Swapping side chains on a nanobody against a bacterial helix-turn-helix protein

The target was a bacterial helix-turn-helix conjugative transposon-like domain-containing protein.

Target sequence: MKNNRLLPYETIVQAASGEPEAVGTVLQYYRRRIQCAARVNGRIDQDTEDYITQTLLTAIFKFRFGR

Starting nanobody, numbered sequentially along the chain: QVQLQESGGGLVQPGGSLRLSCAASGFNFGFYVMYWVRQAPEKGLEWVSTISPDGSYTYYKDSVKGRFTVSRDNAKNTLYLQMNSLKPEDAAQYYCAKYSASGIYDSSNLLSGLYRGQGTQVTVSS

Predicted structure:
Amino acid sequence: MKNNRLLPYETIVQAASGEPEAVGTVLQYYRRRIQCAARVNGRIDQDTEDYITQTLLTAIFKFRFGR
Amino acid sequence: QVQLQESGGGLVQPGGSLRLSCAASGFNFGFYVMYWVRQAPEKGLEWVSTISPDGSYTYYKDSVKGRFTVSRDNAKNTLYLQMNSLKPEDAAQYYCAKYSASGIYDSSNLLSGLYRGQGTQVTVSS
Repeated sequence: MKNNRLLPYETIVQAASGEPEAVGTVLQYYRRRIQCAARVNGRIDQDTEDYITQTLLTAIFKFRFGR
Repeated sequence: QVQLQESGGGLVQPGGSLRLSCAASGFNFGFYVMYWVRQAPEKGLEWVSTISPDGSYTYYKDSVKGRFTVSRDNAKNTLYLQMNSLKPEDAAQYYCAKYSASGIYDSSNLLSGLYRGQGTQVTVSS
């Protein structure tokens, strides 16, 4: 199934400022990709899912509205 | 087993200070974004502060910015909240919280989906 909905830029900016609802929206948007990447032997590995998710959160927090 | 143990709460007069601590165990603390959230008796959960895994980025609810400071010591698996210039509206049960994949994806609200400790009570009275 294709995900045709793009995250609004404003949601990404709010998530980068630590706003919890925006963080939640970003995580749910990437949920399927994160779970796909966390698959080990055909099953979602919880430790891998948590690692990938926290890596994404770290990247969001380092995001700055650019120059 | 994941455990978060908050401490350092108490009774303080307006304008006073408290330092909360949260001892973490059962997970790789240094890899997790950590949160402080609070709940007053007549309100839902309220976000207070967020800190990145290495501590390099900190975020605050507007009403506490400049008064509260979040920090972490990853060598000691401990999260801190320094609260200065406390006001009556800051009185609440304070929780440290961590990301939980199952909680976040099963919840309609990030705050309610976080894994929280038992909390520590902060009371501010004139």

All structures and effects on binding described here came from a prediction model, and none was measured in a laboratory.

The first variant, Y32H in CDR1, performed about like the starting design in silico. The tyrosine had rested against target Q54, and histidine kept that contact while also reaching target D50. Elsewhere, binder Y105 lost its hydrogen bond to the backbone of target L27. The swap was not kept.

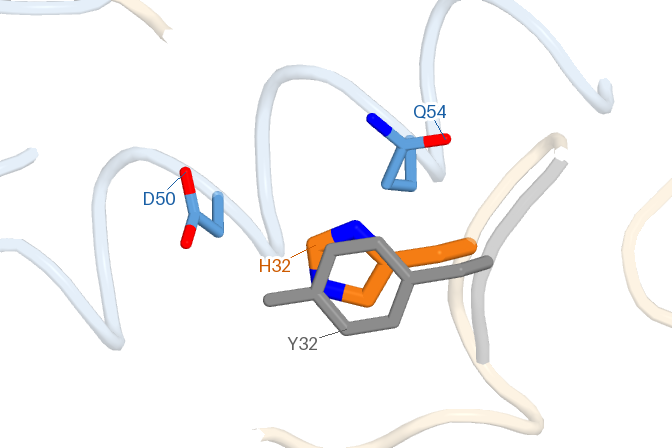
Y32H beside target D50 and Q54, with the old side chain in gray, the new one in orange and target residues in blue. Here and below, any dashes link polar atoms that lie close in one sampled model; the text goes by what most predictions agree on, which may be fewer bonds.

L110N in CDR3 also left predicted binding about the same and was set aside. Leucine had lain against target P20 and V23, whereas the polar asparagine only grazed E21. New contacts from binder Y32 to target D50 and binder I104 to target L27 may have made up the difference.

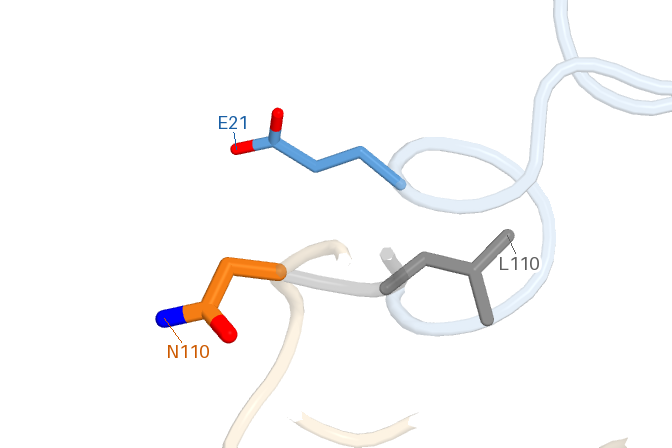
L110N near target E21, with the old binder laid onto the new pose.

Y59F in CDR2 was favored by the calculation and became the working design. Removing the hydroxyl cost a hydrogen bond to the backbone of target F61, but the ring stayed against target S17, G18 and F61. Binder I104 gained contact with target L27, while binder Y57 left target R64 and binder Y105 lost its backbone partner at target L27. The hydroxyl was apparently dispensable, though these contacts do not clearly explain the gain.

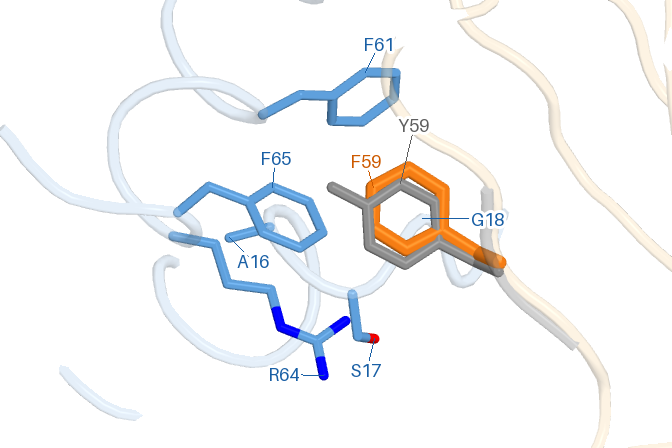
Y59F among target S17, G18 and F61.

F59Y/A101S/I104G came out level with the working design in silico and was not adopted. The restored tyrosine hydrogen-bonded to the backbones of target A16 and F61. In CDR3, serine traded alanine's contact with target E49 for a hydrogen bond to D50, and glycine gave up isoleucine's hold on target L27 and Q28. Gains and losses may have cancelled.

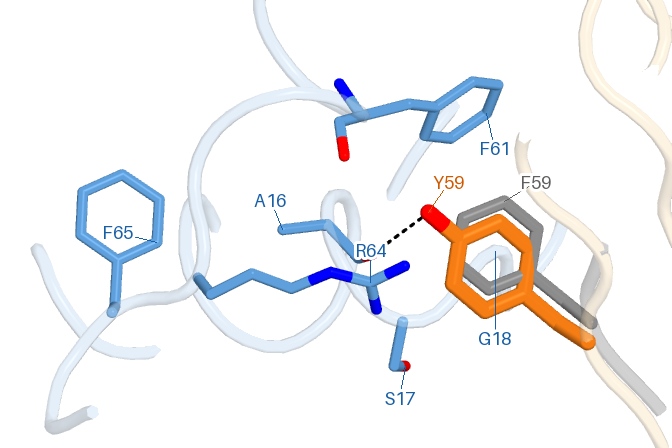
F59Y with target A16, S17, G18 and F61.

The calculation was indifferent to Y105N in CDR3, so tyrosine stayed. Its ring had leaned on target R31, while the shorter asparagine just brushed R31 and Q35, and binder I104 slipped off target L27. The tyrosine seemed to be contributing little.

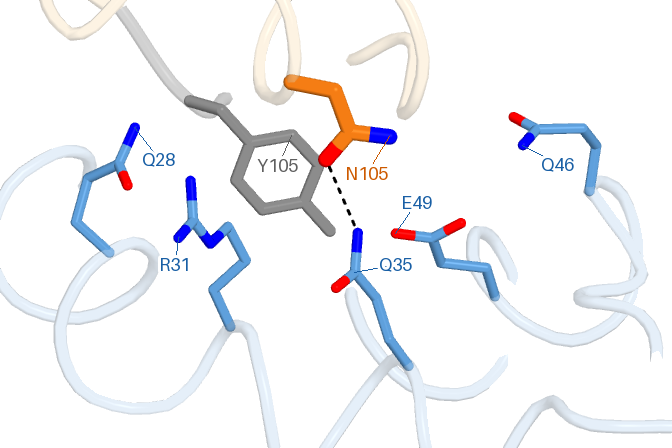
Y105N near target Q28, R31 and Q35.

L111F, further along CDR3, made no appreciable difference to predicted binding and was dropped. Leucine and phenylalanine both sat against target P20, and the larger ring found no additional partner.

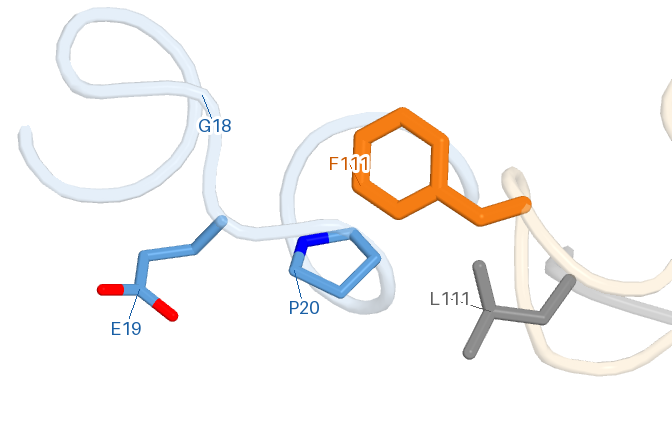
L111F beside target G18, E19 and P20.

F59M was expected to bind about as well as the working design, which kept its phenylalanine. Methionine held on to target F61 but let go of S17 and G18. Binder V33 and V99's predecessor aside, the changes nearby were mixed: packing on target Q54 increased, while binder Y35, W47 and T50 lost contacts along target G18 to P20. A flexible nonpolar chain appeared able to stand in for the ring.

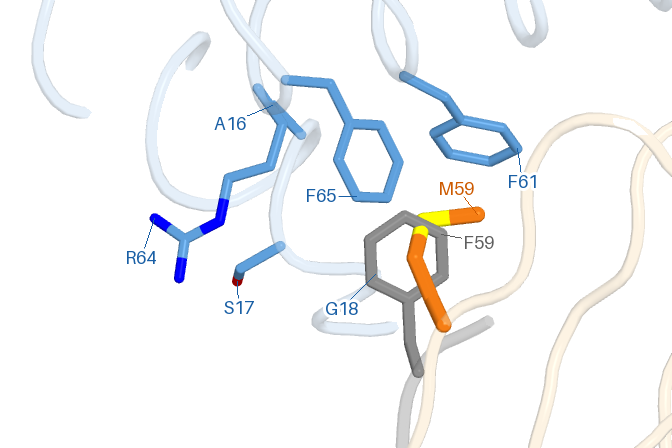
F59M among target S17, G18 and F61.

The CDR3 variant I104E/Y105V/L110V was neutral in the calculation and went no further. Glutamate lost isoleucine's contacts with target L27 and Q28, and V105 no longer reached target R31. V110 stayed on target P20 and G24, exchanging V23 for E21. Such tolerance suggested that positions 104 and 105 were adding little in this design.

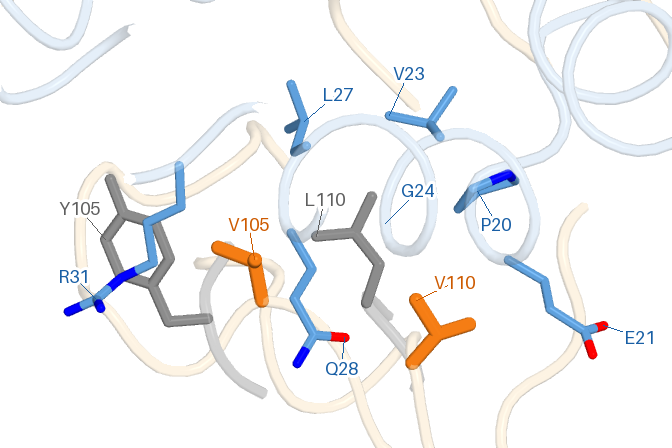
L110V and Y105V with target P20, E21, G24 and R31.

S52R/S108Y/L111F underperformed in silico and was discarded. Beforehand, binder S52 in CDR2 had touched target F61, binder S108 in CDR3 had no lasting partner, and binder L111 lay on target P20. The variant could not be placed reliably, so its contacts are unknown. Since L111F alone had been neutral, suspicion falls on the bulky replacements for the serines, though neither was tested separately.

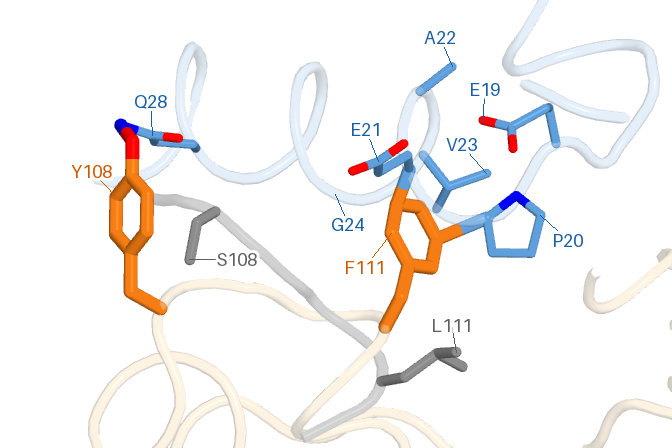
L111F and S108Y near target P20, E21, G24 and Q28.

Y57N/I104L/Y105W was expected to be a stronger binder and became the working design. In CDR2, asparagine kept tyrosine's contact with target F61 but lost K62. Leucine at 104 did what isoleucine had done, resting on target L27 with a backbone hydrogen bond to Q28. At 105, where tyrosine had met only target R31, tryptophan spread across L27, Q28, R31, I34 and E49 and hydrogen-bonded to E49. An indole offers a broad nonpolar face and an NH donor, a plausible match for this mixed patch, but this variant alone could not assign the credit.

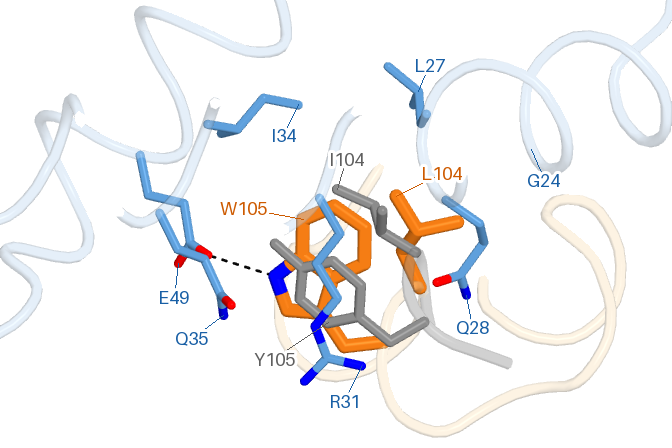
Y105W and I104L against target L27, Q28, R31, I34 and E49.

Y99V, near the start of CDR3, outperformed that design in silico and was carried forward. Tyrosine had contacted target L27 and T53, while valine settled against target L57. Binder Y32 lost a hydrogen bond to target D50, and binder N57 came off target F61. A compact nonpolar side chain may have fitted this part of the helical surface well enough to outweigh those losses.

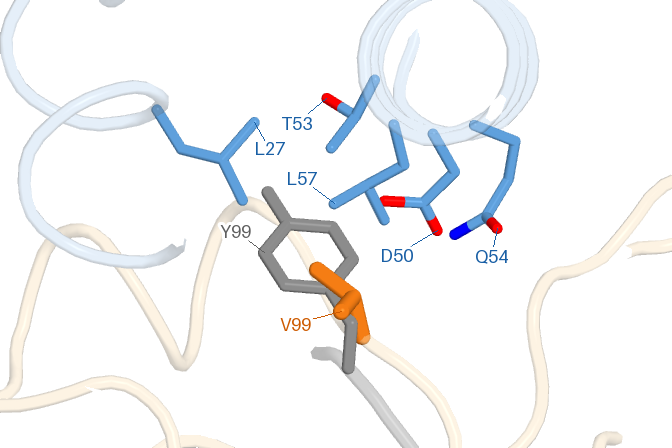
Y99V among target L27, T53, Q54 and L57.

The reversal W105Y was disfavored by the calculation, and tryptophan remained. Tyrosine still hydrogen-bonded to target E49 and touched R31, adding Q35, but it no longer covered L27, Q28 or I34. Binder L104 also lost its backbone hydrogen bond to target Q28. This single swap showed that tryptophan mattered to the prediction, probably through its larger surface, since either ring could bond to E49.

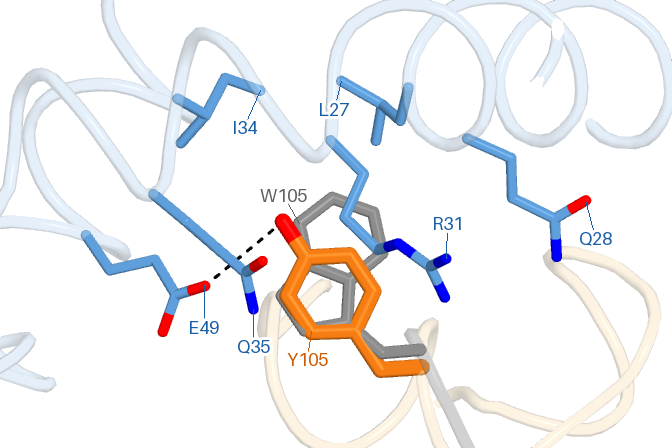
W105Y with target L27, R31, I34, Q35 and E49.

With T50F in CDR2, the nanobody was expected to be a much weaker binder, and the swap was rejected. Threonine had sat against target F61, and phenylalanine touched both F61 and G18. The added contact does not explain such a drop. One possibility is that the ring crowded a space suited to something small.

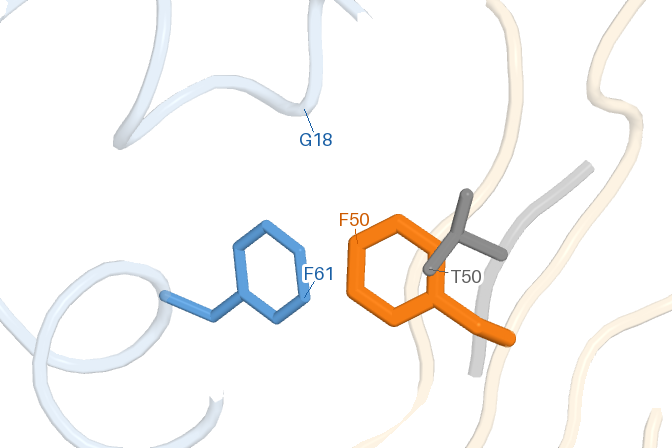
T50F beside target G18 and F61.

Y35I in CDR1 underperformed in silico and was not kept. Tyrosine had only skimmed target V23, L57 and F61, and isoleucine made no consistent contact. Gains by binder Y32, W47 and T50, with target D50, E19 and G18 respectively, did not compensate. The long aromatic side chain may have filled space more usefully than its light contacts implied.

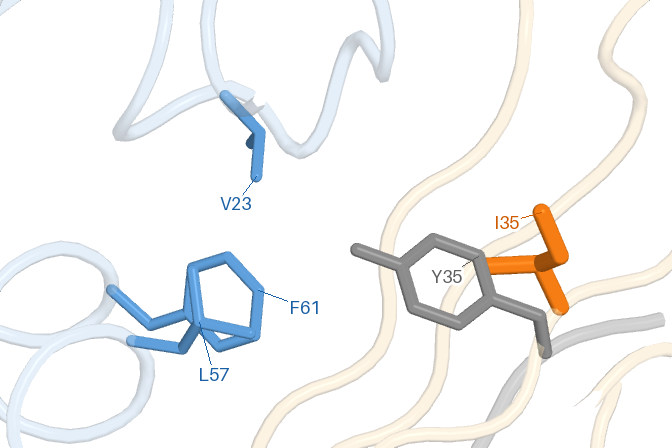
Y35I near target V23, L57 and F61.

The calculation strongly disfavored V33M in CDR1, so valine stayed. Valine had nestled against target L57 and F61. Methionine kept the backbone hydrogen bond to target Q54 but lay on T58 and F61, and the whole nanobody shifted. Binder Y32 left target Q54 and framework residue W47 left target G18 and P20, although binder F31, Y35 and F59 found new contacts. The longer chain probably could not fit without displacing the binder.

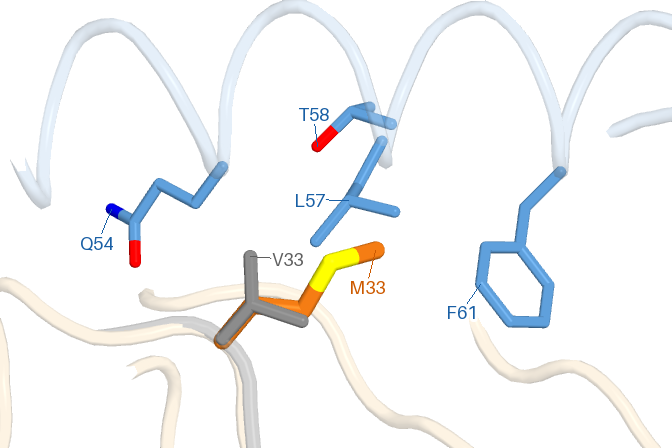
V33M with target Q54, L57, T58 and F61, the old binder laid onto the new pose.

Y32T/V33F/L104S underperformed by a wide margin in silico and was discarded. The original residues had together contacted target Q54, L57, F61, L27 and Q28, but the variant gave no trustworthy arrangement for comparison. Excess bulk at 33 would agree with the methionine result, though the smaller, polar replacements at 32 and 104 could also have contributed.

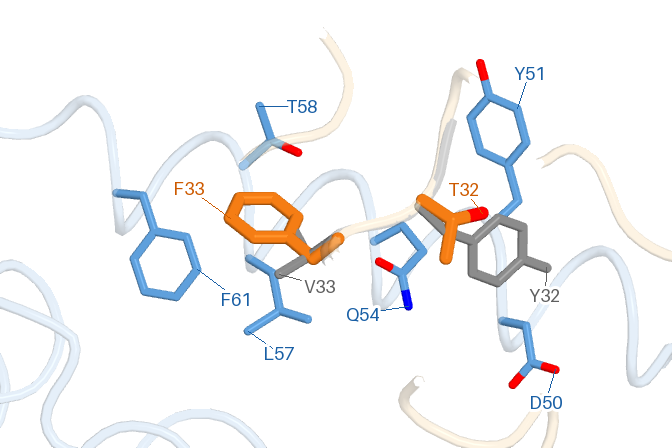
V33F and Y32T near target Q54, L57 and F61, with the variant laid onto the earlier design's pose.

T58I in the binder's CDR2 was favored by the calculation and was kept. Neither threonine nor isoleucine made steady contact with the target. Next door, however, binder N57 returned to target F61 and hydrogen-bonded to its backbone. Binder W105 gained a backbone hydrogen bond to target R31, while binder W47 lost target G18. The benefit was presumably indirect, perhaps through the way CDR2 was held.

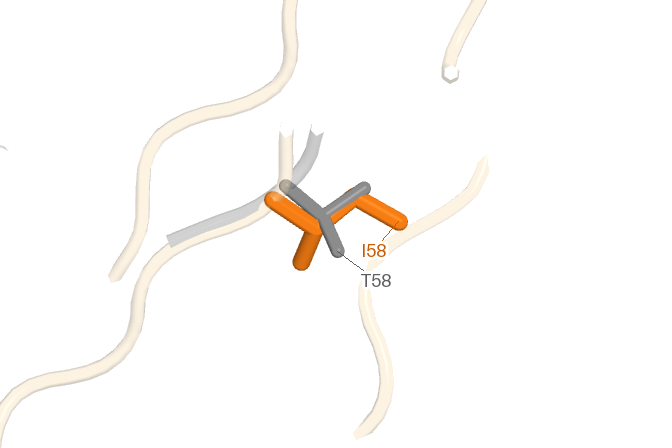
T58I on the binder, with no target residue close enough to be drawn.

That variant was the best overall. It carried Y57N/T58I/Y59F/Y99V/I104L/Y105W, had a confidently modelled interface, and was expected to be a far stronger binder than the starting nanobody.

Final sequence: QVQLQESGGGLVQPGGSLRLSCAASGFNFGFYVMYWVRQAPEKGLEWVSTISPDGSNIFYKDSVKGRFTVSRDNAKNTLYLQMNSLKPEDAAQYYCAKVSASGLWDSSNLLSGLYRGQGTQVTVSS

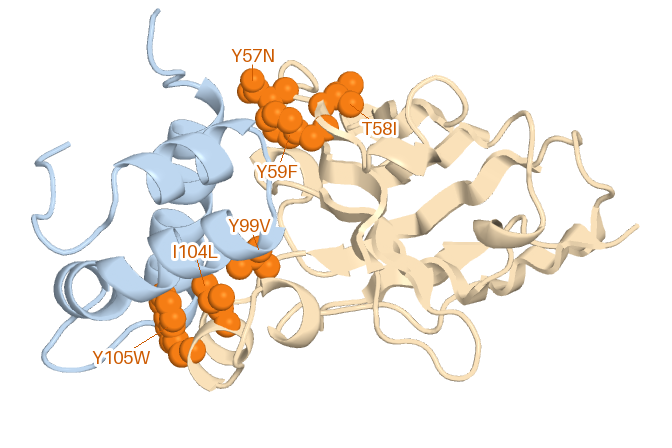
The final complex, with the target in pale blue, the binder in pale orange and side chains that differ from the start as orange spheres.

Against this target, the predictions favored compact side chains facing L57 and F61: valine at binder positions 33 and 99, both making backbone hydrogen bonds to target Q54, and threonine at 50. Around them, they favored keeping tyrosine at 35, a nonpolar residue such as phenylalanine or methionine at 59, and isoleucine at 58 beside the hydrogen-bonding N57. Binder F31 and Y32 covered the target's Y51 and Q54 patch.

On the surface formed by target L27, Q28, R31, I34 and E49, the predictions preferred tryptophan at binder position 105, with L104 alongside it. Binder W47, L110 and L111 covered target P20, where the swaps tried alone at 110 and 111 changed little. The main things to avoid were extra bulk at 33 or 50, smaller replacements for Y35 or W105, and the combination that put large residues at both 52 and 108.